The starting design was a 72-residue minibinder modelled against a DUF4442 domain-containing protein from Actinomycetota.

Target sequence: MPNVDFDAIAKGMAMAVPFVGYLGIEIEEISAGEATVVLPRRNELTNHVGSQHAGALFTVAETASGAAFVAAFAVRMGDVTPLARSAEIEFLKIASGAITASAKLGVDAAEALAILDAEGKVEFPCEVELSDKSGTVVATATVGWHVRLKDPSPV

Starting binder sequence: NKLIEMLEEELEANEEELERLAEAFIEKFEEMEANGTEDDPDNRLQMYGMFAEVMMVKQKVKRIKRRIKALQ

A model of the two together, with the target as the first chain:
Amino acid sequence: MPNVDFDAIAKGMAMAVPFVGYLGIEIEEISAGEATVVLPRRNELTNHVGSQHAGALFTVAETASGAAFVAAFAVRMGDVTPLARSAEIEFLKIASGAITASAKLGVDAAEALAILDAEGKVEFPCEVELSDKSGTVVATATVGWHVRLKDPSPV
Amino acid sequence: NKLIEMLEEELEANEEELERLAEAFIEKFEEMEANGTEDDPDNRLQMYGMFAEVMMVKQKVKRIKRRIKALQ
């Protein structure tokens, strides 16, 4: 079995993305261009009727989108400047309890990297579905990503 | 069993990779603390990328373990 200190990794990640850590958001699954992220049910995150606050829902959607992007570009992370240029969220149903955000980039990860190398920049959407414990979709979001190389001639 | 042996070799290779990636993440984290660069956006983005790599290999290790168990 590997001797890995996952508590230290969690602490480092909370330092890198403090607001995600503050909300207790956890990345459950991650692969190139896809991610599943969970927003826990916490009293501090509820709205005036006891369901998940709209701001918390947006944050978990944006976090899932970010995780999907980071996984797709992981080998190039030191070379790129990413920007979530836009984001839209639609609230469909009451979001009670823990919420799972499932993100998928609207572009194949290998294709996006090839475009980045050829053109110095790439743009793509990321689609996110937010589901409750029963699997009901309670919200959807779309994040517009813009990624460019930091320096086409790094020295 | 030849298939199990192949999966055990793949498991060991990925467990070694997981340890390497996790150590690199922790070293980066400790370097940022030592240098006072925790707030640098490039460092944070790099850490996030390294975290994603750790998680992807961790998930692969889990999948290989499940395959071996199912064959036993």
């Amino acid at each position: 079995m590997p001797n890995v200190d996952f508590d230290a990794i969690a602490k480092g990640m909370a330092m890198a993305v403090p607001f995600v850590g503050y909300l207790g958001i956890e990345i459950e699954e991650i692969s190139a261009g896809e991610a599943t992220v969970v927003l826990p049910r916490r009293n501090e995150l509820t709205n005036h009727v006891g369901s998940q606050h709209a701001g918390a829902l947006f944050t978990v959607a944006e976090t899932a989108s970010g995780a999907a992007f980071v996984a797709a570009f992981a080998v190039r992370m030191g070379d790129v400047t990413p920007l979530a240029r836009s984001a839209e969220i639609e609230f469909l149903k009451i979001a009670s309890g823990a919420i799972t955000a499932s993100a998928k980039l609207g572009v194949d990860a290998a294709e996006a990297l090839a475009i980045l190398d050829a053109e110095g920049k790439v743009e793509f959407p990321c689609e996110v579905e937010l589901s409750d414990k029963s699997g009901t979709v309670v919200a959807t979001a779309t994040v517009g990503w813009h990624v460019r190389l930091k320096d086409p001639s790094p020295v | 069993n030849k298939l199990i042996e192949m999966l055990e070799e793949e498991l060991e290779a990925n467990e070694e990779e997981l340890e390497r990636l996790a150590e690199a993440f922790i070293e980066k984290f400790e370097e940022m603390e030592a240098n006072g660069t925790e707030d640098d956006p490039d460092n944070r983005l790099q850490m996030y990328g390294m975290f994603a790599e750790v998680m992807m290999v961790k998930q692969k290790v889990k999948r290989i373990k499940r395959r071996i168990k199912a064959l036993q």

The binder lay against the target with two helices. The first ran along the target's N-terminal stretch, with binder Phe25 and Phe29 covering the helix around target Gly12. From the second, binder Arg44 touched target Ala16 and Pro18, Tyr48 and Phe51 met a nonpolar patch around target Met13 and Ile27, and Gln59 reached the strand carrying target Ile30. All structures and binding effects described here were computed rather than measured. Each round applied its swaps to the best design so far, called the reference.

Round 1 combined Y48E and M56L, and the predicted effect was strongly negative. Binder Tyr48 had contacted target Met13, Val17, Ile27, Ala67 and Val70, while binder Met56 lay against target Ile30, Ser31 and Ala71. The variant could not be placed reliably on the target. Putting a carboxylate into such nonpolar surroundings was the likelier cause, although the swaps were not separated. Both were discarded.

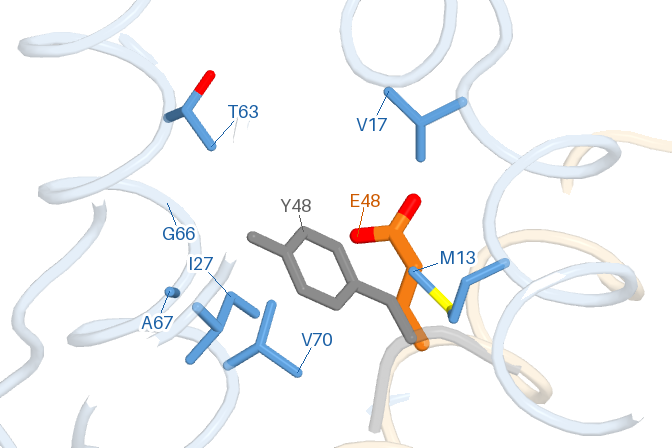
Y48E is shown near target Met13, Val17, Ile27, Ala67 and Val70, with the old side chain gray, the new one orange and target residues blue. In every panel, a dashed line is a polar contact in that particular model; the description keeps to bonds found in a majority of the models.

Round 2 introduced A52V and Q59T, which together outperformed the starting design in silico. Binder Ala52 had touched only target Ala71, whereas valine also reached Ile30 and Val70, plausibly filling spare nonpolar space. Binder Thr59 kept the hydrogen bond to the backbone of target Ile30 and added side-chain contact there. Binder Lys62, Arg63 and Arg66 formed salt bridges with target Glu29, while the bridge from binder Asp42 to target Lys150 disappeared. This variant became the reference.

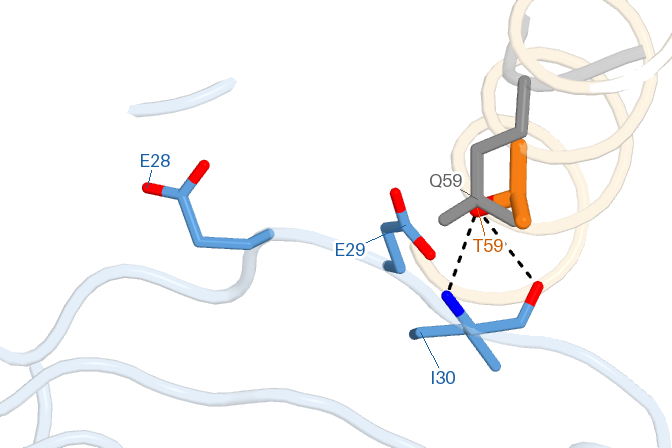
Q59T is shown beside target Glu28, Glu29 and Ile30.

In round 3, A22E with R66L was predicted to bind much worse. The small binder Ala22 had rested on target Val4; glutamate instead met Ile9, and neighbouring contacts with target Pro2 and Phe6 were lost. Binder Leu66 could not replace arginine's salt bridge to target Glu29. Either crowding a charge against nonpolar residues or removing the ion pair could have been responsible, and neither swap was kept.

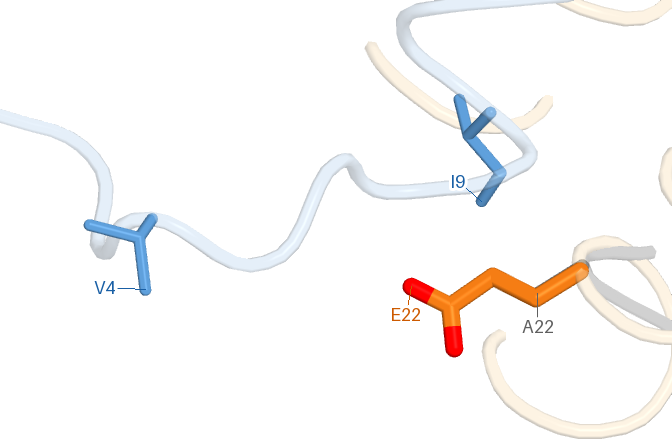
A22E is shown with target Val4 and Ile9.

Round 4 tested E15I and L18F, a pair predicted to be harmless. Binder Ile15 lost the contact that glutamate had made with target Pro2, while the larger Phe18 touched target Val4 as well as Phe6. Binder Lys58 came away from Phe6, so gains and losses may have balanced. The reference was unchanged.

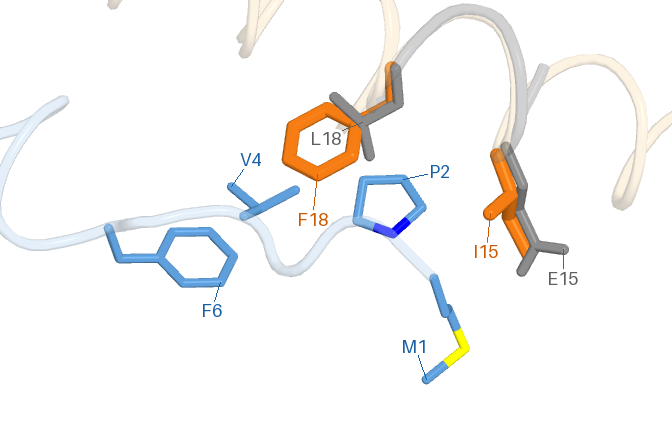
L18F and E15I are shown near target Met1, Pro2, Val4 and Phe6.

The round 5 swaps, F25A and K65M, left predicted binding about the same. Binder Phe25 had covered target Ile9 and Gly12, but alanine only grazed Ile9. Binder residue 65 remained marginally in touch with target Met1. Binder Phe51 gained contact with Gly12, perhaps compensating for the missing ring. The swaps were not adopted.

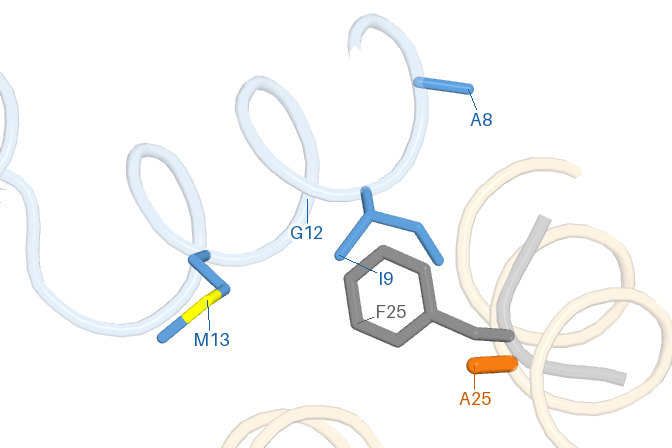
F25A is shown against target Ala8, Ile9, Gly12 and Met13.

Round 6 paired F25Y with R44M and underperformed badly in silico. Binder Tyr25 hydrogen-bonded to the backbone of target Ile9 and Met13, but nearby binder Ile26 lost Ala8 and Ile9, suggesting that the added hydroxyl shifted the helix. In the reference, binder Arg44 hydrogen-bonded to the backbone of target Met15 and lay against Ala16 and Pro18; methionine retained only Ala16. Either change could have caused the decline, and both were dropped.

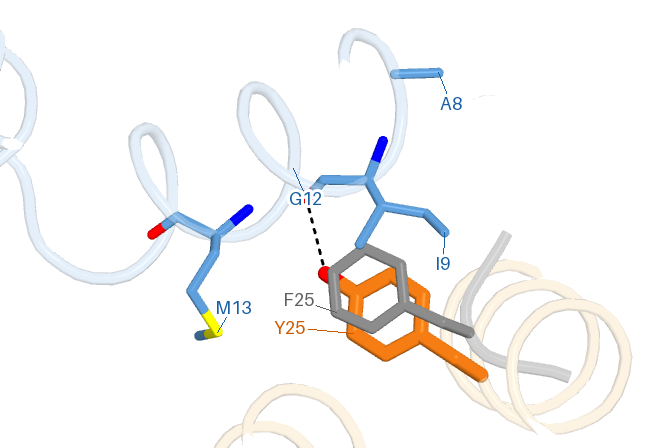
F25Y is shown against target Ala8, Ile9, Gly12 and Met13.

R44D and K58L, made in round 7, were expected to hurt severely. No dependable binding arrangement emerged, so new contacts could not be assessed. Aspartate is short and negative, and cannot donate the hydrogen bond that binder Arg44 gave to target Met15. Binder Lys58, which had leaned on target Phe6, may also have mattered. The reference stood.

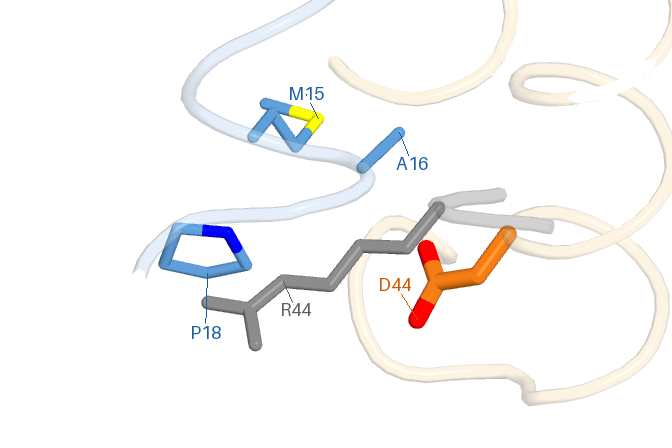
R44D is shown near target Met15, Ala16 and Pro18.

Round 8 brought R44Q and F51N, with a sharply negative predicted effect. The binder's position again became uncertain. Asparagine replaced the ring of binder Phe51 with a small polar group, a poor match for target Ile9, Met13 and Ile27. Every replacement of binder Arg44 had now accompanied a large decline, which suggested a need for its length and charge, although it was never changed alone. This pair was also rejected.

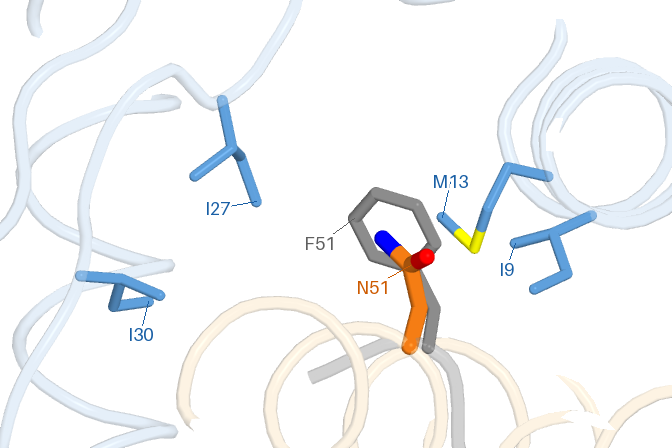
F51N is shown among target Ile9, Met13, Ile27 and Ile30.

In round 9, M47L and G49T were predicted to be helpful. Binder Met47 had touched only target Gly12 in the reference, whereas leucine also reached Met15 and Ala16. Binder Gly49 had made no lasting contact, and threonine supplied a side chain that met target Val70 and Met77. Both swaps plausibly improved the nonpolar fit, and they were carried forward together.

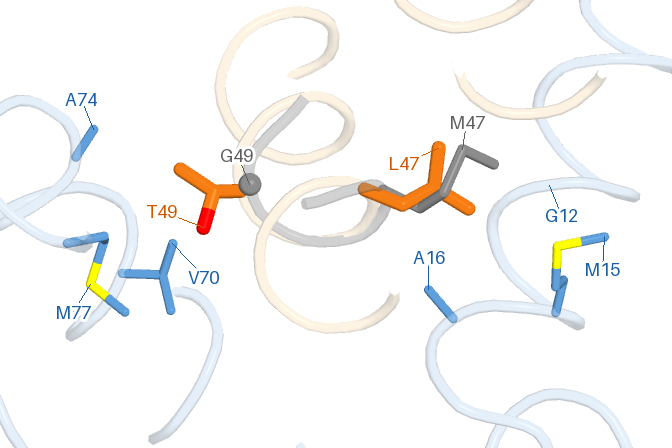
M47L and G49T are shown with target Gly12, Met15, Ala16, Val70 and Met77.

Round 10 tried F29L and K58R, and the predicted effect was neutral. Binder Leu29 gave up target Lys11 but still covered Gly12 and Met15, suggesting that an aliphatic side chain sufficed there. Binder Arg58 rested on target Phe6 as lysine had. Neither swap was retained.

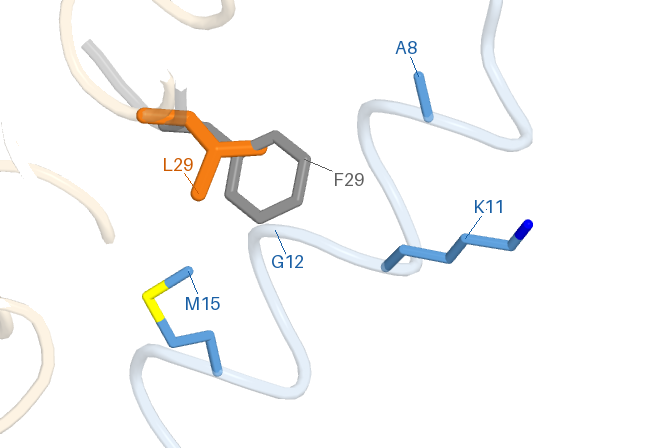
F29L is shown beside target Ala8, Lys11, Gly12 and Met15.

E15D and L45V followed in round 11 and were expected to make little difference. Binder Asp15 preserved the contact with target Pro2, while the shorter Val45 nearly lost leucine's contact with target Met77. That contact was apparently dispensable, and the reference stayed in place.

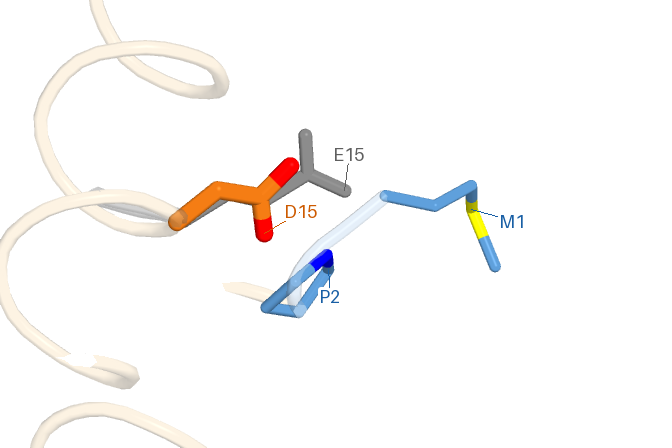
E15D is shown near target Met1 and Pro2.

The round 12 variant, carrying I26L and T49I, was predicted to bind better. Binder Leu26 met the same target residues as isoleucine, Ala8 and Ile9, and binder Ile49 kept target Met77 but lost Val70. The contacts did not explain the gain. Leucine's greater helix propensity, or the removal of a hydroxyl beside Met77, may have contributed. Both swaps entered the reference.

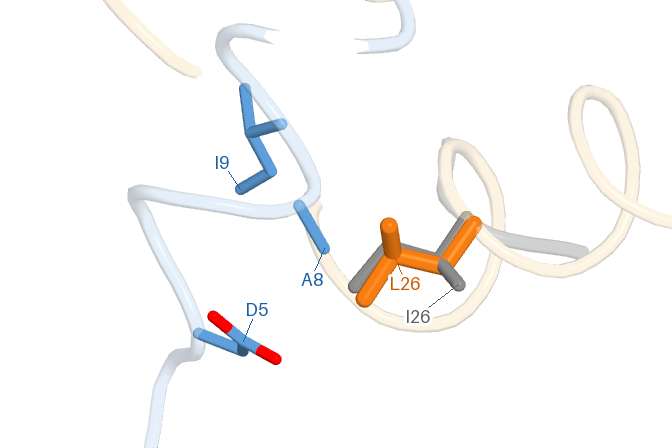
I26L is shown with target Asp5, Ala8 and Ile9.

Round 13 combined E15Y and L18D, which were predicted to be harmful. Binder Glu15 had touched target Pro2, and binder Leu18 had touched Pro2 and Phe6; neither replacement held a stable contact. Because losing the position 15 contact had been tolerated in round 4, the charge at position 18 was the more likely liability beside these nonpolar residues. The variant was set aside.

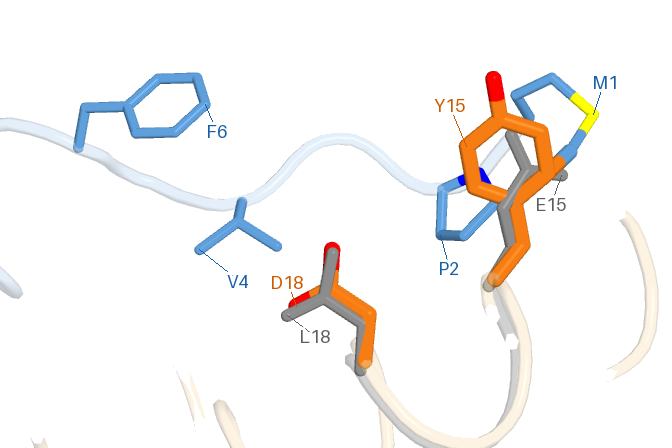
L18D and E15Y are shown near target Met1, Pro2, Val4 and Phe6.

In round 14, F51Y with K58R performed on a par with the reference in silico. Binder Tyr51 kept phenylalanine's contacts with target Ile9, Met13 and Ile27, and binder Arg58 stayed on target Phe6. The site appeared to accept a hydroxyl when the ring remained, although binder Val52 and Met55 lost target Ile30. The swaps were not carried forward.

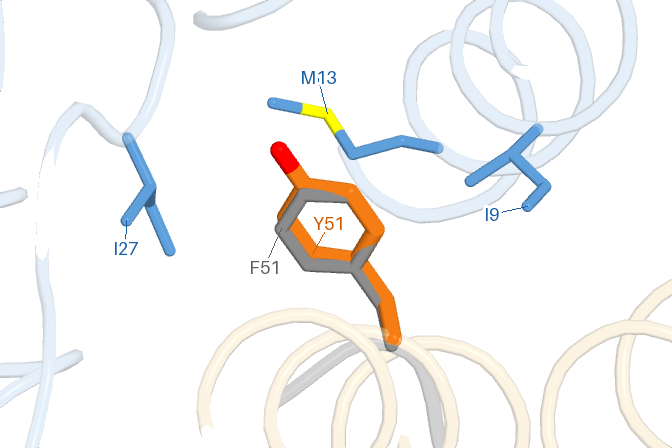
F51Y is shown against target Ile9, Met13 and Ile27.

Round 15 made N43Q and K65E, with no clear predicted effect. Binder residue 43 had no persistent target contact in either form. Binder Glu65, unlike lysine, hydrogen-bonded to the backbone of target Met1, which also met binder Lys58, Val61 and Lys62. Contacts with a probably flexible chain end may be worth little, and the reference was kept.

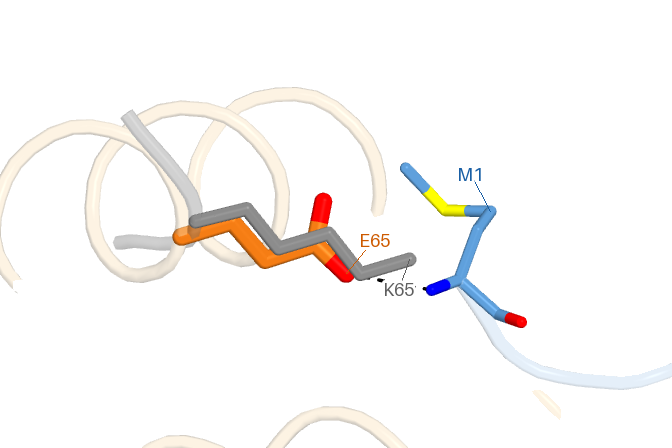
K65E is shown beside target Met1.

Round 16 joined E38T to F51Y and was predicted to be harmless. Thr38, in the binder's loop, touched target Met15 as glutamate had, suggesting that this contact needed no charge. Binder Tyr51 again preserved the ring's contacts, with the same nearby losses at target Ile30. Neither swap was adopted.

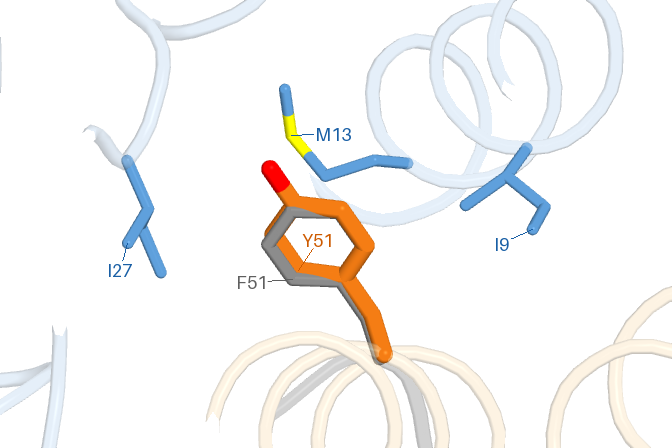
F51Y is shown with target Ile9, Met13 and Ile27.

For round 17, E38T was paired with K65E, and predicted binding was essentially unchanged. Binder Thr38 remained on target Met15, and binder Glu65 again engaged the backbone of target Met1. The extra contacts at the terminus once more brought no evident benefit, and the reference was not replaced.

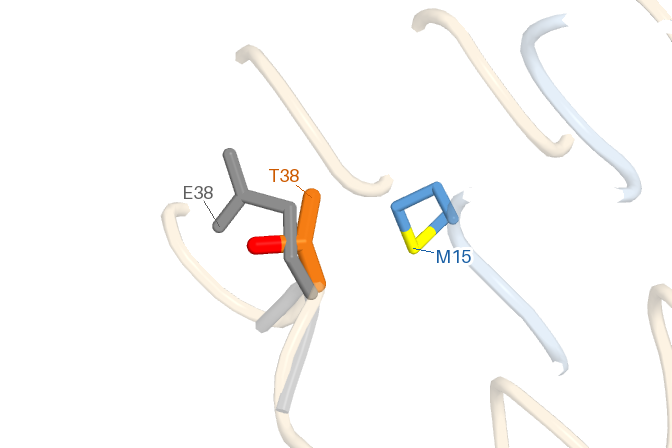
E38T is shown beside target Met15.

The best design was the round 12 variant, which differed from the start by I26L, M47L, G49I, A52V and Q59T. Its interface was modelled with confidence, and it was predicted to bind far better than the starting design.

Final binder sequence: NKLIEMLEEELEANEEELERLAEAFLEKFEEMEANGTEDDPDNRLQLYIMFVEVMMVKTKVKRIKRRIKALQ

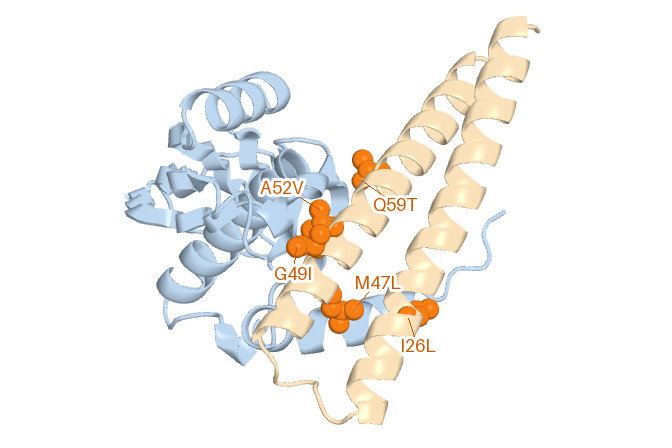
The final complex is shown with the target pale blue, the binder pale orange and the side chains that differ from the start as orange spheres.

Overall, the predictions favored a largely nonpolar binder face with polar anchors at its edges, although paired swaps left individual contributions uncertain. At the centre, they favored aromatic rings at binder positions 48 and 51, against target Met13, Val17, Val70, Ile9 and Ile27. Around these, the preferred side chains were aliphatic: binder Leu26 on target Ala8 and Ile9, Leu47 on Gly12 and Ala16, Ile49 on Met77, and Val52 between Ile30, Val70 and Ala71. The favored anchors were binder Arg44 at the backbone of target Met15, Thr59 at the backbone of Ile30, and basic residues at 62, 63 and 66 facing target Glu29.

The predictions also favored a small residue at binder position 22 and a nonpolar one at 18. They argued against acidic side chains at 18, 22 and 48, a small polar one at 51, and any of the tested replacements for Arg44. Binder positions 15, 29, 38, 43, 45 and 65 appeared more permissive, and added contact with target Met1 offered no predicted advantage.